Designing a nanobody against the helical face of HPr

The site on phosphocarrier protein HPr from Paenibacillus poses a problem of mixed chemistry. Its helices display methionine, leucine and small alanines alongside histidines and charged side chains. A binder has to cover the nonpolar surface without taking water from polar groups and leaving them unpaired.

The target sequence: MKKQFTIQNPFGLQPSPVRHITHMAKAYPLRVSLEIEGKRYDAKSLVQLLSAEAKFGDIVTVSAEEGAAAAEVVDAIGSLLTKVGPSGPAG

The starting nanobody (VHH): DVQLQESGGGLVQAGGSLRLSCAASGSLDDMLLVGWWRQAPGKEREFVARIIGGENIGLADSVKGRFTISIDSAENTLALQMNRLKPEDTAVYYCFAPGDSAYWGQGTQVTVSS

Here is the predicted structure of the unmutated complex.
């Protein structure tokens, strides 16, 4: 399962958004990855996601291995990338 | 930090219903994602249901048509209505919200007897 999203969180993949993503991905037993500019990053790895240095406007492909809830984890992470909400720097 | 506390679990016969509640110390309407996961003995924790942005509902395929998730804004509780329960629904059910930490409740046991 995979879908493409544009980062619309104004903070990009700074530490707080990355912690939200990693904790979300870790809640699912599936392998989950982000692909940015041809490089693949483990969505469950804080260090890898920070190394991507992705910013507002970057295009991200979110992928999950086949399995139960693959579509749900992809959509959940996509929402963290695209929504501006209380999970920004304040939360 | 956000604190989450589940209630409403118990023993029920197959075909029965239960309603779980999750109380939160912060406003659930302000959380980007809140939801329910469950863990049966000897199995990995699995997704059950979630709400994104207070509006976008997702349910695991195994519970579609039987479970309903909602937020009661007045009570600031996340609810899971579970109907037509099956023995395979037996698990500890956890309320979850991702954030700067992984915010998990302590869990509530649901046991469905055949």
């Amino acid at each position: 399962m995979k879908k493409q999203f544009t980062i619309q969180n104004p903070f990009g993949l700074q530490p707080s958004p990355v912690r939200h993503i990693t904790h979300m991905a870790k809640a699912y037993p599936l392998r989950v990855s982000l692909e940015i500019e041809g490089k693949r990053y483990d969505a469950k790895s804080l260090v890898q996601l920070l190394s991507a240095e992705a910013k507002f406007g970057d295009i991200v492909t979110v992928s999950a291995e086949e399995g139960a809830a693959a579509a749900e984890v992809v959509d959940a992470i996509g929402s963290l990338l695209t929504k501006v909400g209380p999970s920004g720097p304040a939360g | 930090d956000v604190q989450l506390q589940e209630s409403g679990g118990g023993l029920v016969q197959a075909g029965g219903s239960l309603r779980l509640s999750c109380a939160a110390s912060g406003s659930l309407d302000d959380m980007l994602l809140v939801g329910w996961w469950r863990q049966a003995p000897g199995k990995e924790r699995e997704f059950v249901a979630r709400i994104i942005g207070g509006e976008n509902i997702g349910l695991a395929d195994s519970v579609k048509g039987r479970f309903t998730i909602s937020i009661d804004s007045a009570e600031n509780t996340l609810a899971l209505q579970m109907n037509r329960l099956k023995p395979e629904d037996t698990a500890v059910y956890y309320c979850f919200a991702p954030g700067d930490s992984a915010y998990w409740g302590q869990g509530t046991q649901v046991t469905v007897s055949s």

The structures and all effects on binding described here are computed by a predictive model, and none is measured. Residues are numbered sequentially along each chain, without an antibody scheme. Each variant makes substitutions in the template, meaning the best nanobody so far.

Initially, the nanobody's framework residues W37, F47 and W104 cover the area around target A27 and Y28. CDR1 meets target M24, L80 and K83, CDR2 faces the helix bearing E72, and CDR3 runs along the helix bearing H23.

Q: What happens with L33->F in CDR1 and G58->F in CDR2?

A: Predicted affinity falls sharply. In the template, L33 rests against target M24 and G58 grazes target E72, but the variant cannot be placed reliably. Two added aromatic rings may crowd the interface, though either could be responsible alone.

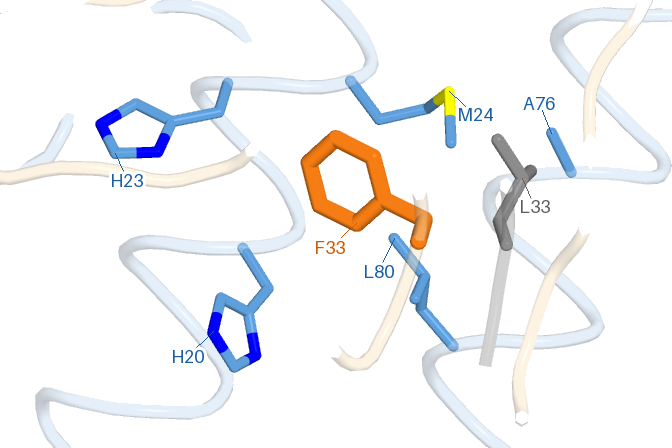
L33->F near target H20, H23, M24, A76 and L80, with the old side chain gray, the new one orange and target residues blue. Here and below, any dashes link polar atoms that lie close in one sampled model; the text follows the consensus of the predictions, so the two can differ.

Q: How does the pair G99->F and D100->T fare in CDR3?

A: It is a much poorer predicted binder, with no dependable binding geometry. The backbone of G99 originally hydrogen-bonds to target H23, while D100 hydrogen-bonds to target S16 and forms a salt bridge with R19. Threonine lacks the charge for that bridge, and phenylalanine may forbid a loop shape that glycine allows.

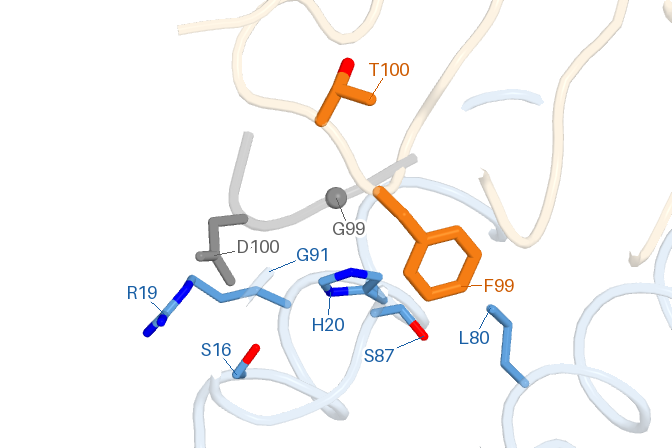
G99->F and D100->T laid onto the template's pose, near target S16, R19, H20 and L80.

Q: What follows from R50->I and I52->L in CDR2?

A: The variant ranks far worse, and its position on HPr is uncertain. In the template, R50 forms a salt bridge with target E72, and I52 lies against target A76 and S79. Losing the charge pair is a plausible cause, although leucine's different branching could also matter.

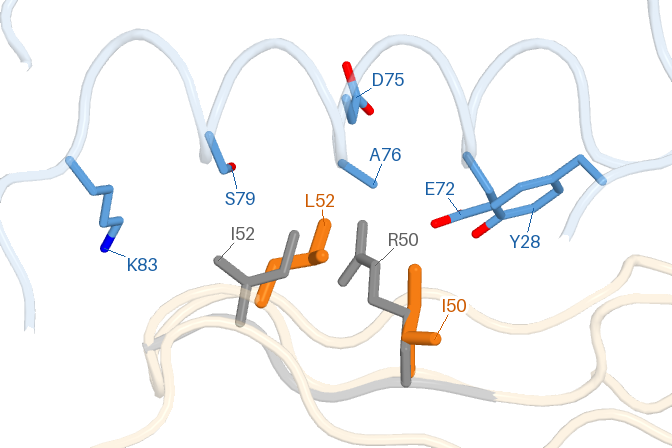
R50->I and I52->L laid onto the template's pose, near target Y28, E72, A76 and S79.

Q: Where do L33->M in CDR1 and A102->S in CDR3 leave the design?

A: It comes out ahead in the prediction and becomes the template. M33 keeps leucine's contact with target M24, perhaps fitting more easily because it is flexible and unbranched. S102 only brushes target H23, which alanine packed against. Elsewhere, binder L32 gains contact with target H20 and binder N56 hydrogen-bonds to target S79, while D100 loses its bond to target S16. Neither substitution can be credited alone.

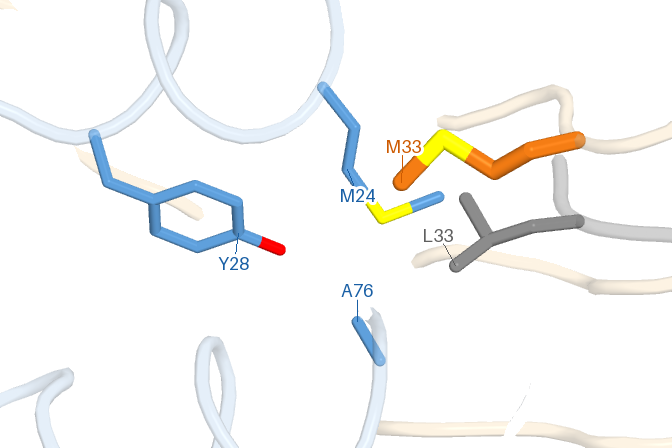
L33->M beside target M24, Y28 and A76.

Q: What does G53->E do in CDR2?

A: It is far inferior by the score. Glycine scarcely reaches target K83, whereas glutamate forms a salt bridge with it, and the hydrogen bond from binder N56 to target S79 disappears. An exposed charge pair may repay too little for the loss of glycine's backbone freedom in this template.

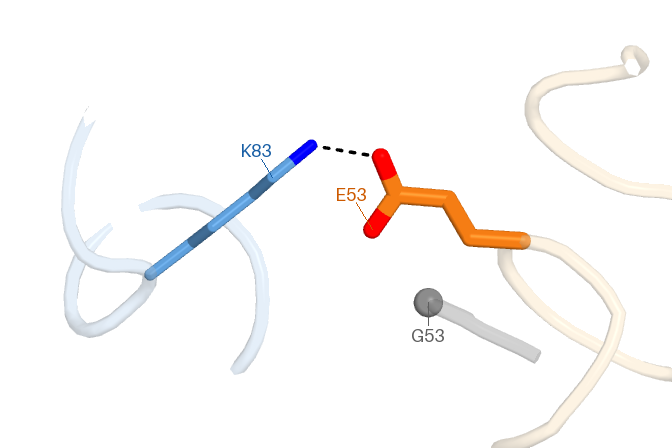
G53->E beside target K83.

Q: And if G53->E comes with D29->E in CDR1?

A: Predicted affinity again falls steeply. Position 29 has no lasting target contact with either acid. E53 both touches target K83 and pairs with its charge, and binder N56 again loses target S79. The resemblance to the previous variant points to G53->E.

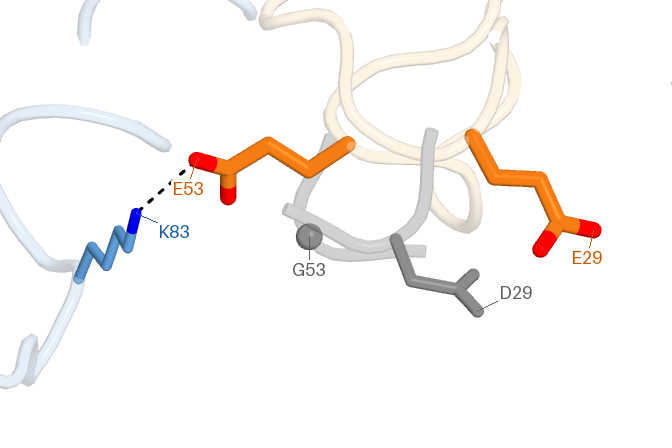
G53->E and D29->E, with target K83.

Q: How does G58->D in CDR2 compare with the template?

A: It comes out far behind in the prediction, and no trustworthy pose emerges. G58 sits just within reach of target E72, so aspartate could bring like charges together. Since the earlier variant with phenylalanine here also ranks far worse, a need for glycine's size or flexibility is another possibility.

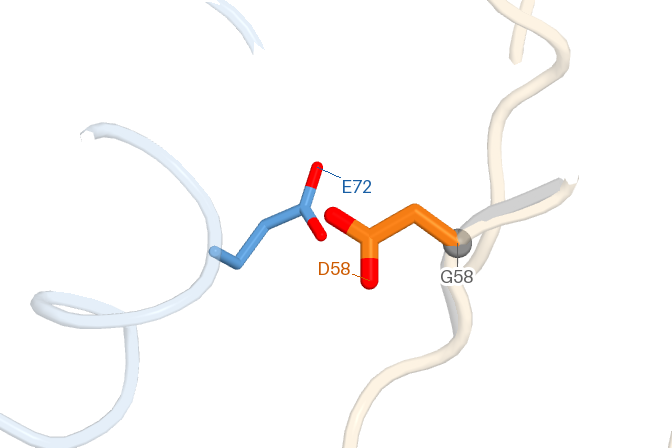
G58->D laid onto the template's pose, near target E72.

Q: What is the effect of N56->T in CDR2 with P98->N in CDR3?

A: This variant ranks much worse and has no settled placement. The template uses N56 to hydrogen-bond to target S79 and P98 to cover target H23 and M24. A polar amide may suit that partly nonpolar patch poorly, but the two effects cannot be separated.

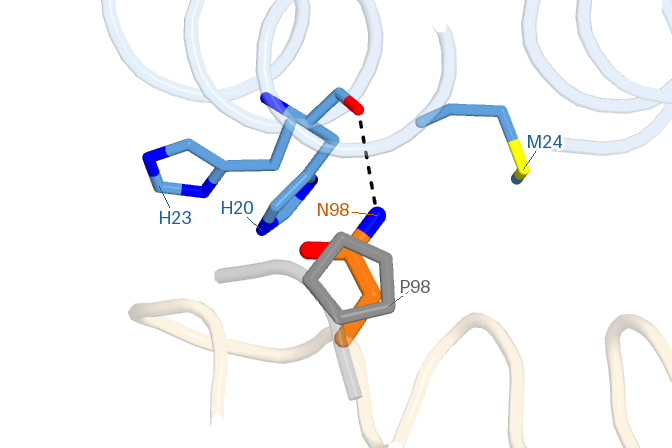
P98->N near target H20, H23 and M24.

Q: What comes of L28->I in CDR1?

A: Predicted affinity holds about level, and the template stays. Neither isomer makes steady contact with HPr, so moving the branch probably matters little to the interface.

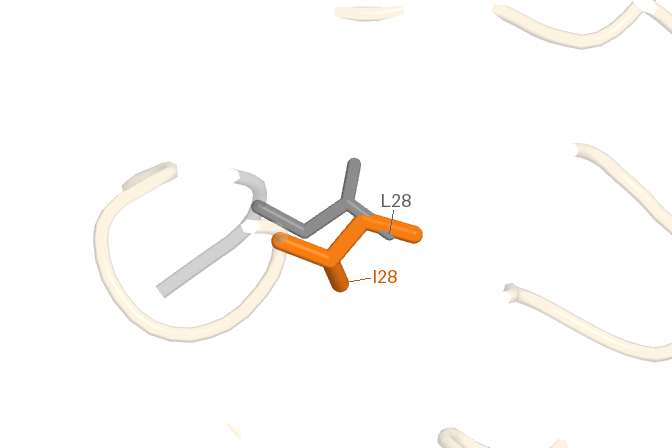
L28->I, with no target residue close enough to draw.

Q: How do R50->D in CDR2 and S101->F in CDR3 perform?

A: They give a far poorer predicted binder, whose contacts cannot be assigned reliably. Aspartate replaces the positive partner of target E72 with a charge likely to repel it. Phenylalanine also adds bulk where S101 only skims target H23, which may contribute.

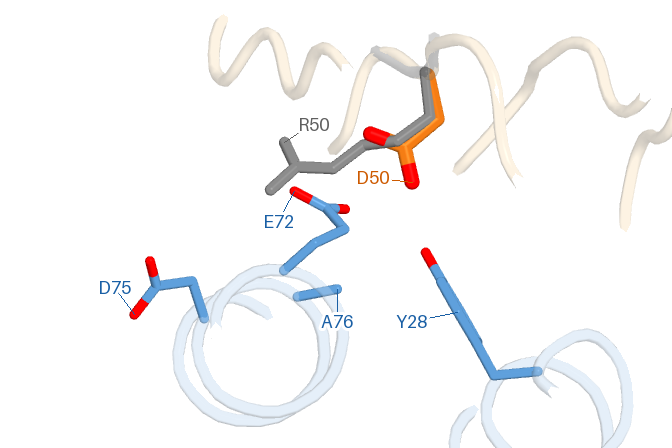
R50->D laid onto the template's pose, near target Y28, E72, D75 and A76.

Q: What about L32->V in CDR1 with S101->G in CDR3?

A: Predicted affinity rises, and both substitutions enter the template. L32 contacts target H20 and K83, whereas the shorter valine contacts H20 and L80, a natural nonpolar partner. Position 101 still hardly meets target H23, but neighbouring S102 gains backbone and side-chain hydrogen bonds to that histidine as G99 loses its own. Valine's fit, a loop loosened by glycine, or both could explain the gain.

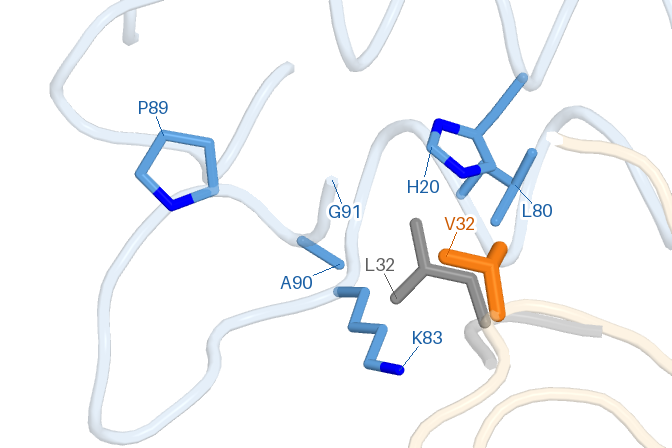
L32->V near target H20, L80 and K83.

Q: How does P98->V in CDR3 change things?

A: The variant is superior by the score and becomes the template. Proline touches target H23 and M24, while valine keeps only H23. Binder S102 now packs against H23 but loses its backbone bond to it, and binder I52 and N56 both release target S79. These contacts do not readily explain the gain, though valine may free the backbone while keeping the position nonpolar.

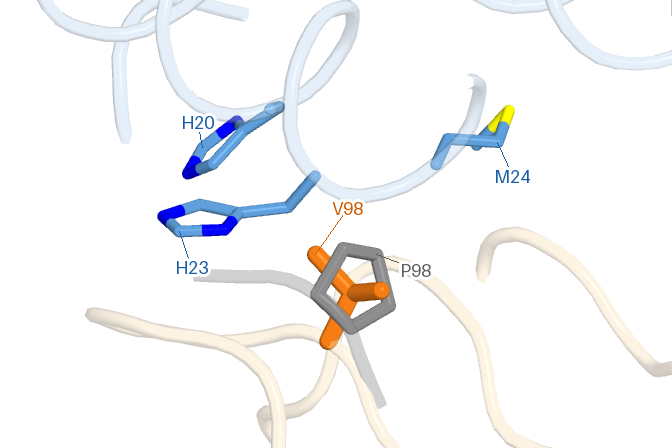
P98->V near target H20, H23 and M24.

Q: What does R50->G do on its own in CDR2?

A: Predicted affinity falls a long way, and the nanobody finds no convincing pose. Arginine both lies against target E72 and forms a salt bridge with it, and glycine can do neither. This isolates the importance of R50, although added backbone flexibility may be part of the cost.

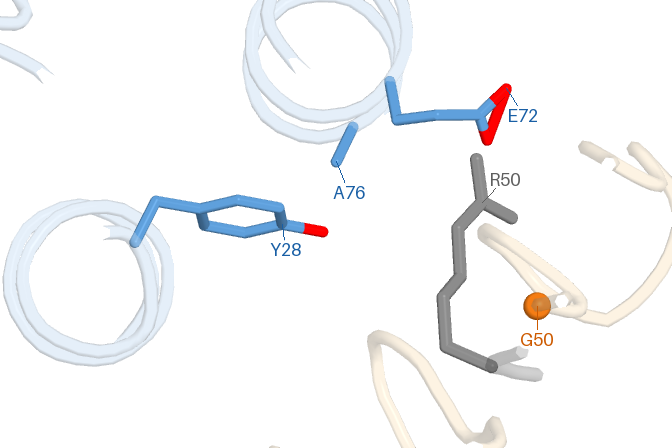
R50->G near target Y28, E72 and A76.

Q: How does M33->E in CDR1 rank?

A: It ranks far worse. Glutamate still touches target M24, but holding a carboxylate against a nonpolar side chain probably carries a desolvation cost. Binder W37 loses its hydrogen bond to the backbone of target A27, and R50 shifts its packing from target E72 to A76. Binder I52 and N56 regain target S79, evidently without making up the difference.

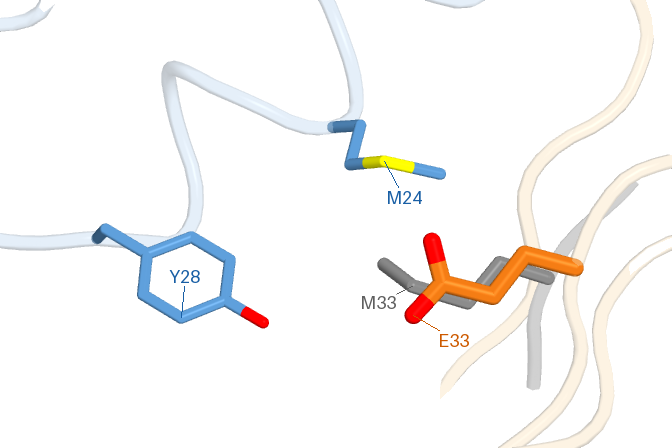
M33->E beside target M24 and Y28.

Q: What happens when D29->E is made alone in CDR1?

A: The prediction is essentially a tie, so the template is kept. The charge is unchanged, and neither side chain engages HPr consistently. This supports the inference that G53->E drove the result when the two were paired.

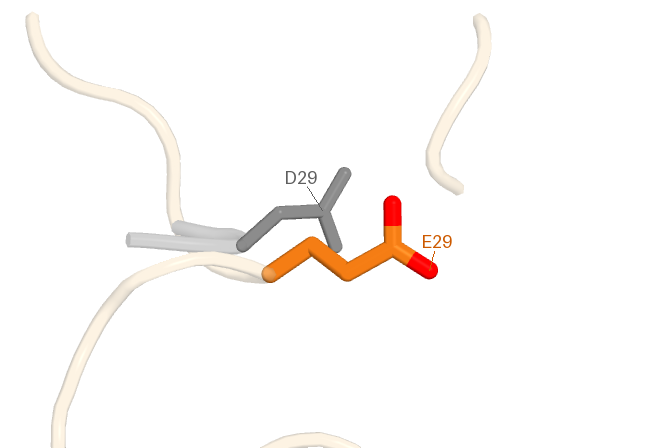
D29->E, with no target residue near enough to show.

Q: What results from M33->L in CDR1 and S102->L in CDR3?

A: The variant comes out well behind in the prediction, by a large margin. L33 retains target M24, and L102 extends from target H23 to K26 and A27. However, binder W37 loses its bond to the A27 backbone while gaining target P29, F47 leaves target Y28, and I52 leaves target M24. The larger residue at 102 may displace the nanobody, though the reversal at 33 could share the blame.

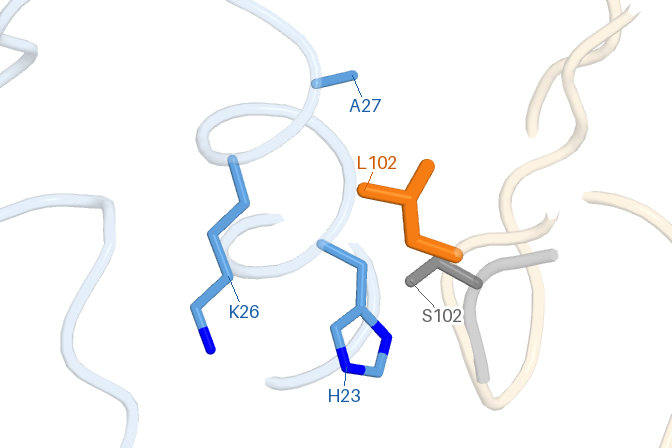
S102->L beside target H23, K26 and A27.

Q: How do L28->I in CDR1 and G53->E in CDR2 fare on the current template?

A: The variant ranks about the same and is not adopted. Binder position 28 remains without a steady contact. E53 touches target K83 and forms a salt bridge where glycine had no stable contact, and binder V98 gains target H20. The earlier penalty for G53->E may be absent because this template has already lost the bond from N56 to target S79, although L28->I could play a part.

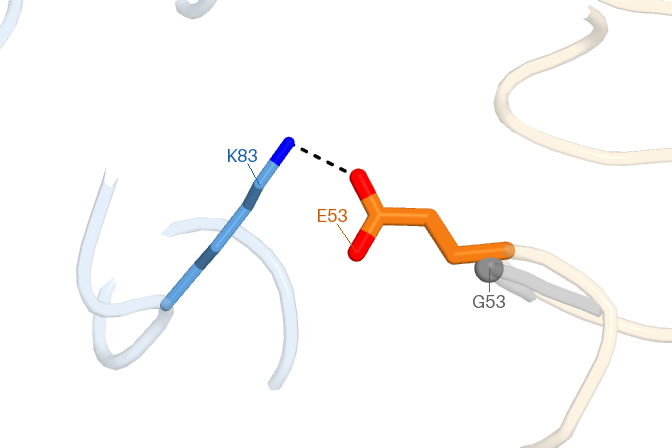
G53->E next to target K83.

Q: What do V32->H in CDR1 and R50->Y in CDR2 produce?

A: The result is greatly inferior by the score, with no reliable arrangement of the complex. Histidine puts a larger, more polar group where valine meets target H20 and L80. Tyrosine offers bulk but no positive charge for target E72, which fits the results of the other R50 replacements.

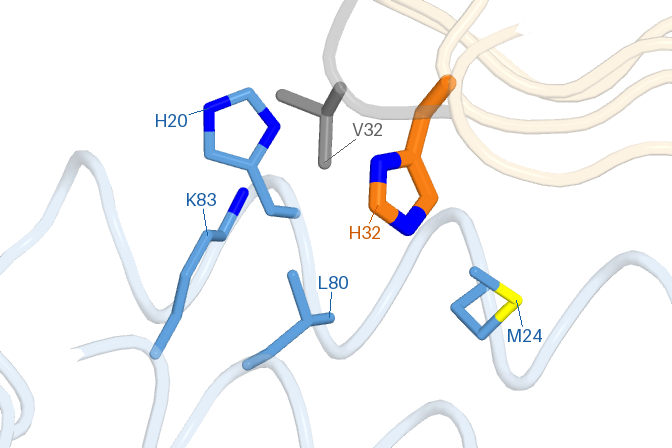
V32->H near target H20, M24, L80 and K83.

The best design overall carries L32->V, L33->M, P98->V, S101->G and A102->S. It is a far better predicted binder than the start, and its interface is modelled with confidence.

Its sequence: DVQLQESGGGLVQAGGSLRLSCAASGSLDDMVMVGWWRQAPGKEREFVARIIGGENIGLADSVKGRFTISIDSAENTLALQMNRLKPEDTAVYYCFAVGDGSYWGQGTQVTVSS

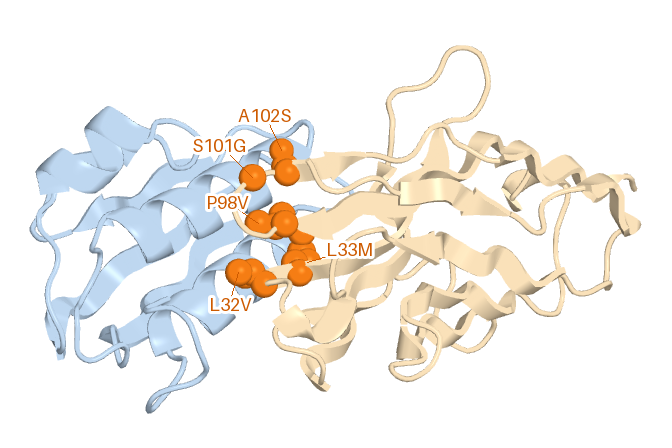
The whole final complex, with the target pale blue, the binder pale orange and side chains that differ from the start as orange spheres.

The predictions favor a binder that combines close nonpolar packing with a well-placed positive charge. That charge is R50, paired with target E72, and every variant replacing it ranks far worse. Aromatic W37, F47, F96 and W104 cover target A27 and Y28, with W37 also hydrogen-bonding to the A27 backbone. These four are never varied, so their role is inferred from contacts alone.

Around them, the predictions favor modest nonpolar side chains: V32 against target H20 and L80, M33 against target M24, I52 against target M24 and A76, and V98 against target H23. They also favor glycine at binder position 58 and, on the evidence of paired substitutions, small residues at 101 and 102.

They argue against acids facing target M24 or E72 and, less directly, against added bulk at binder positions 32, 33, 99, 101 and 102. An extra contact is no guarantee of higher predicted affinity: the salt bridge to target K83 never improves the ranking, so each new interaction needs weighing against what shifts elsewhere.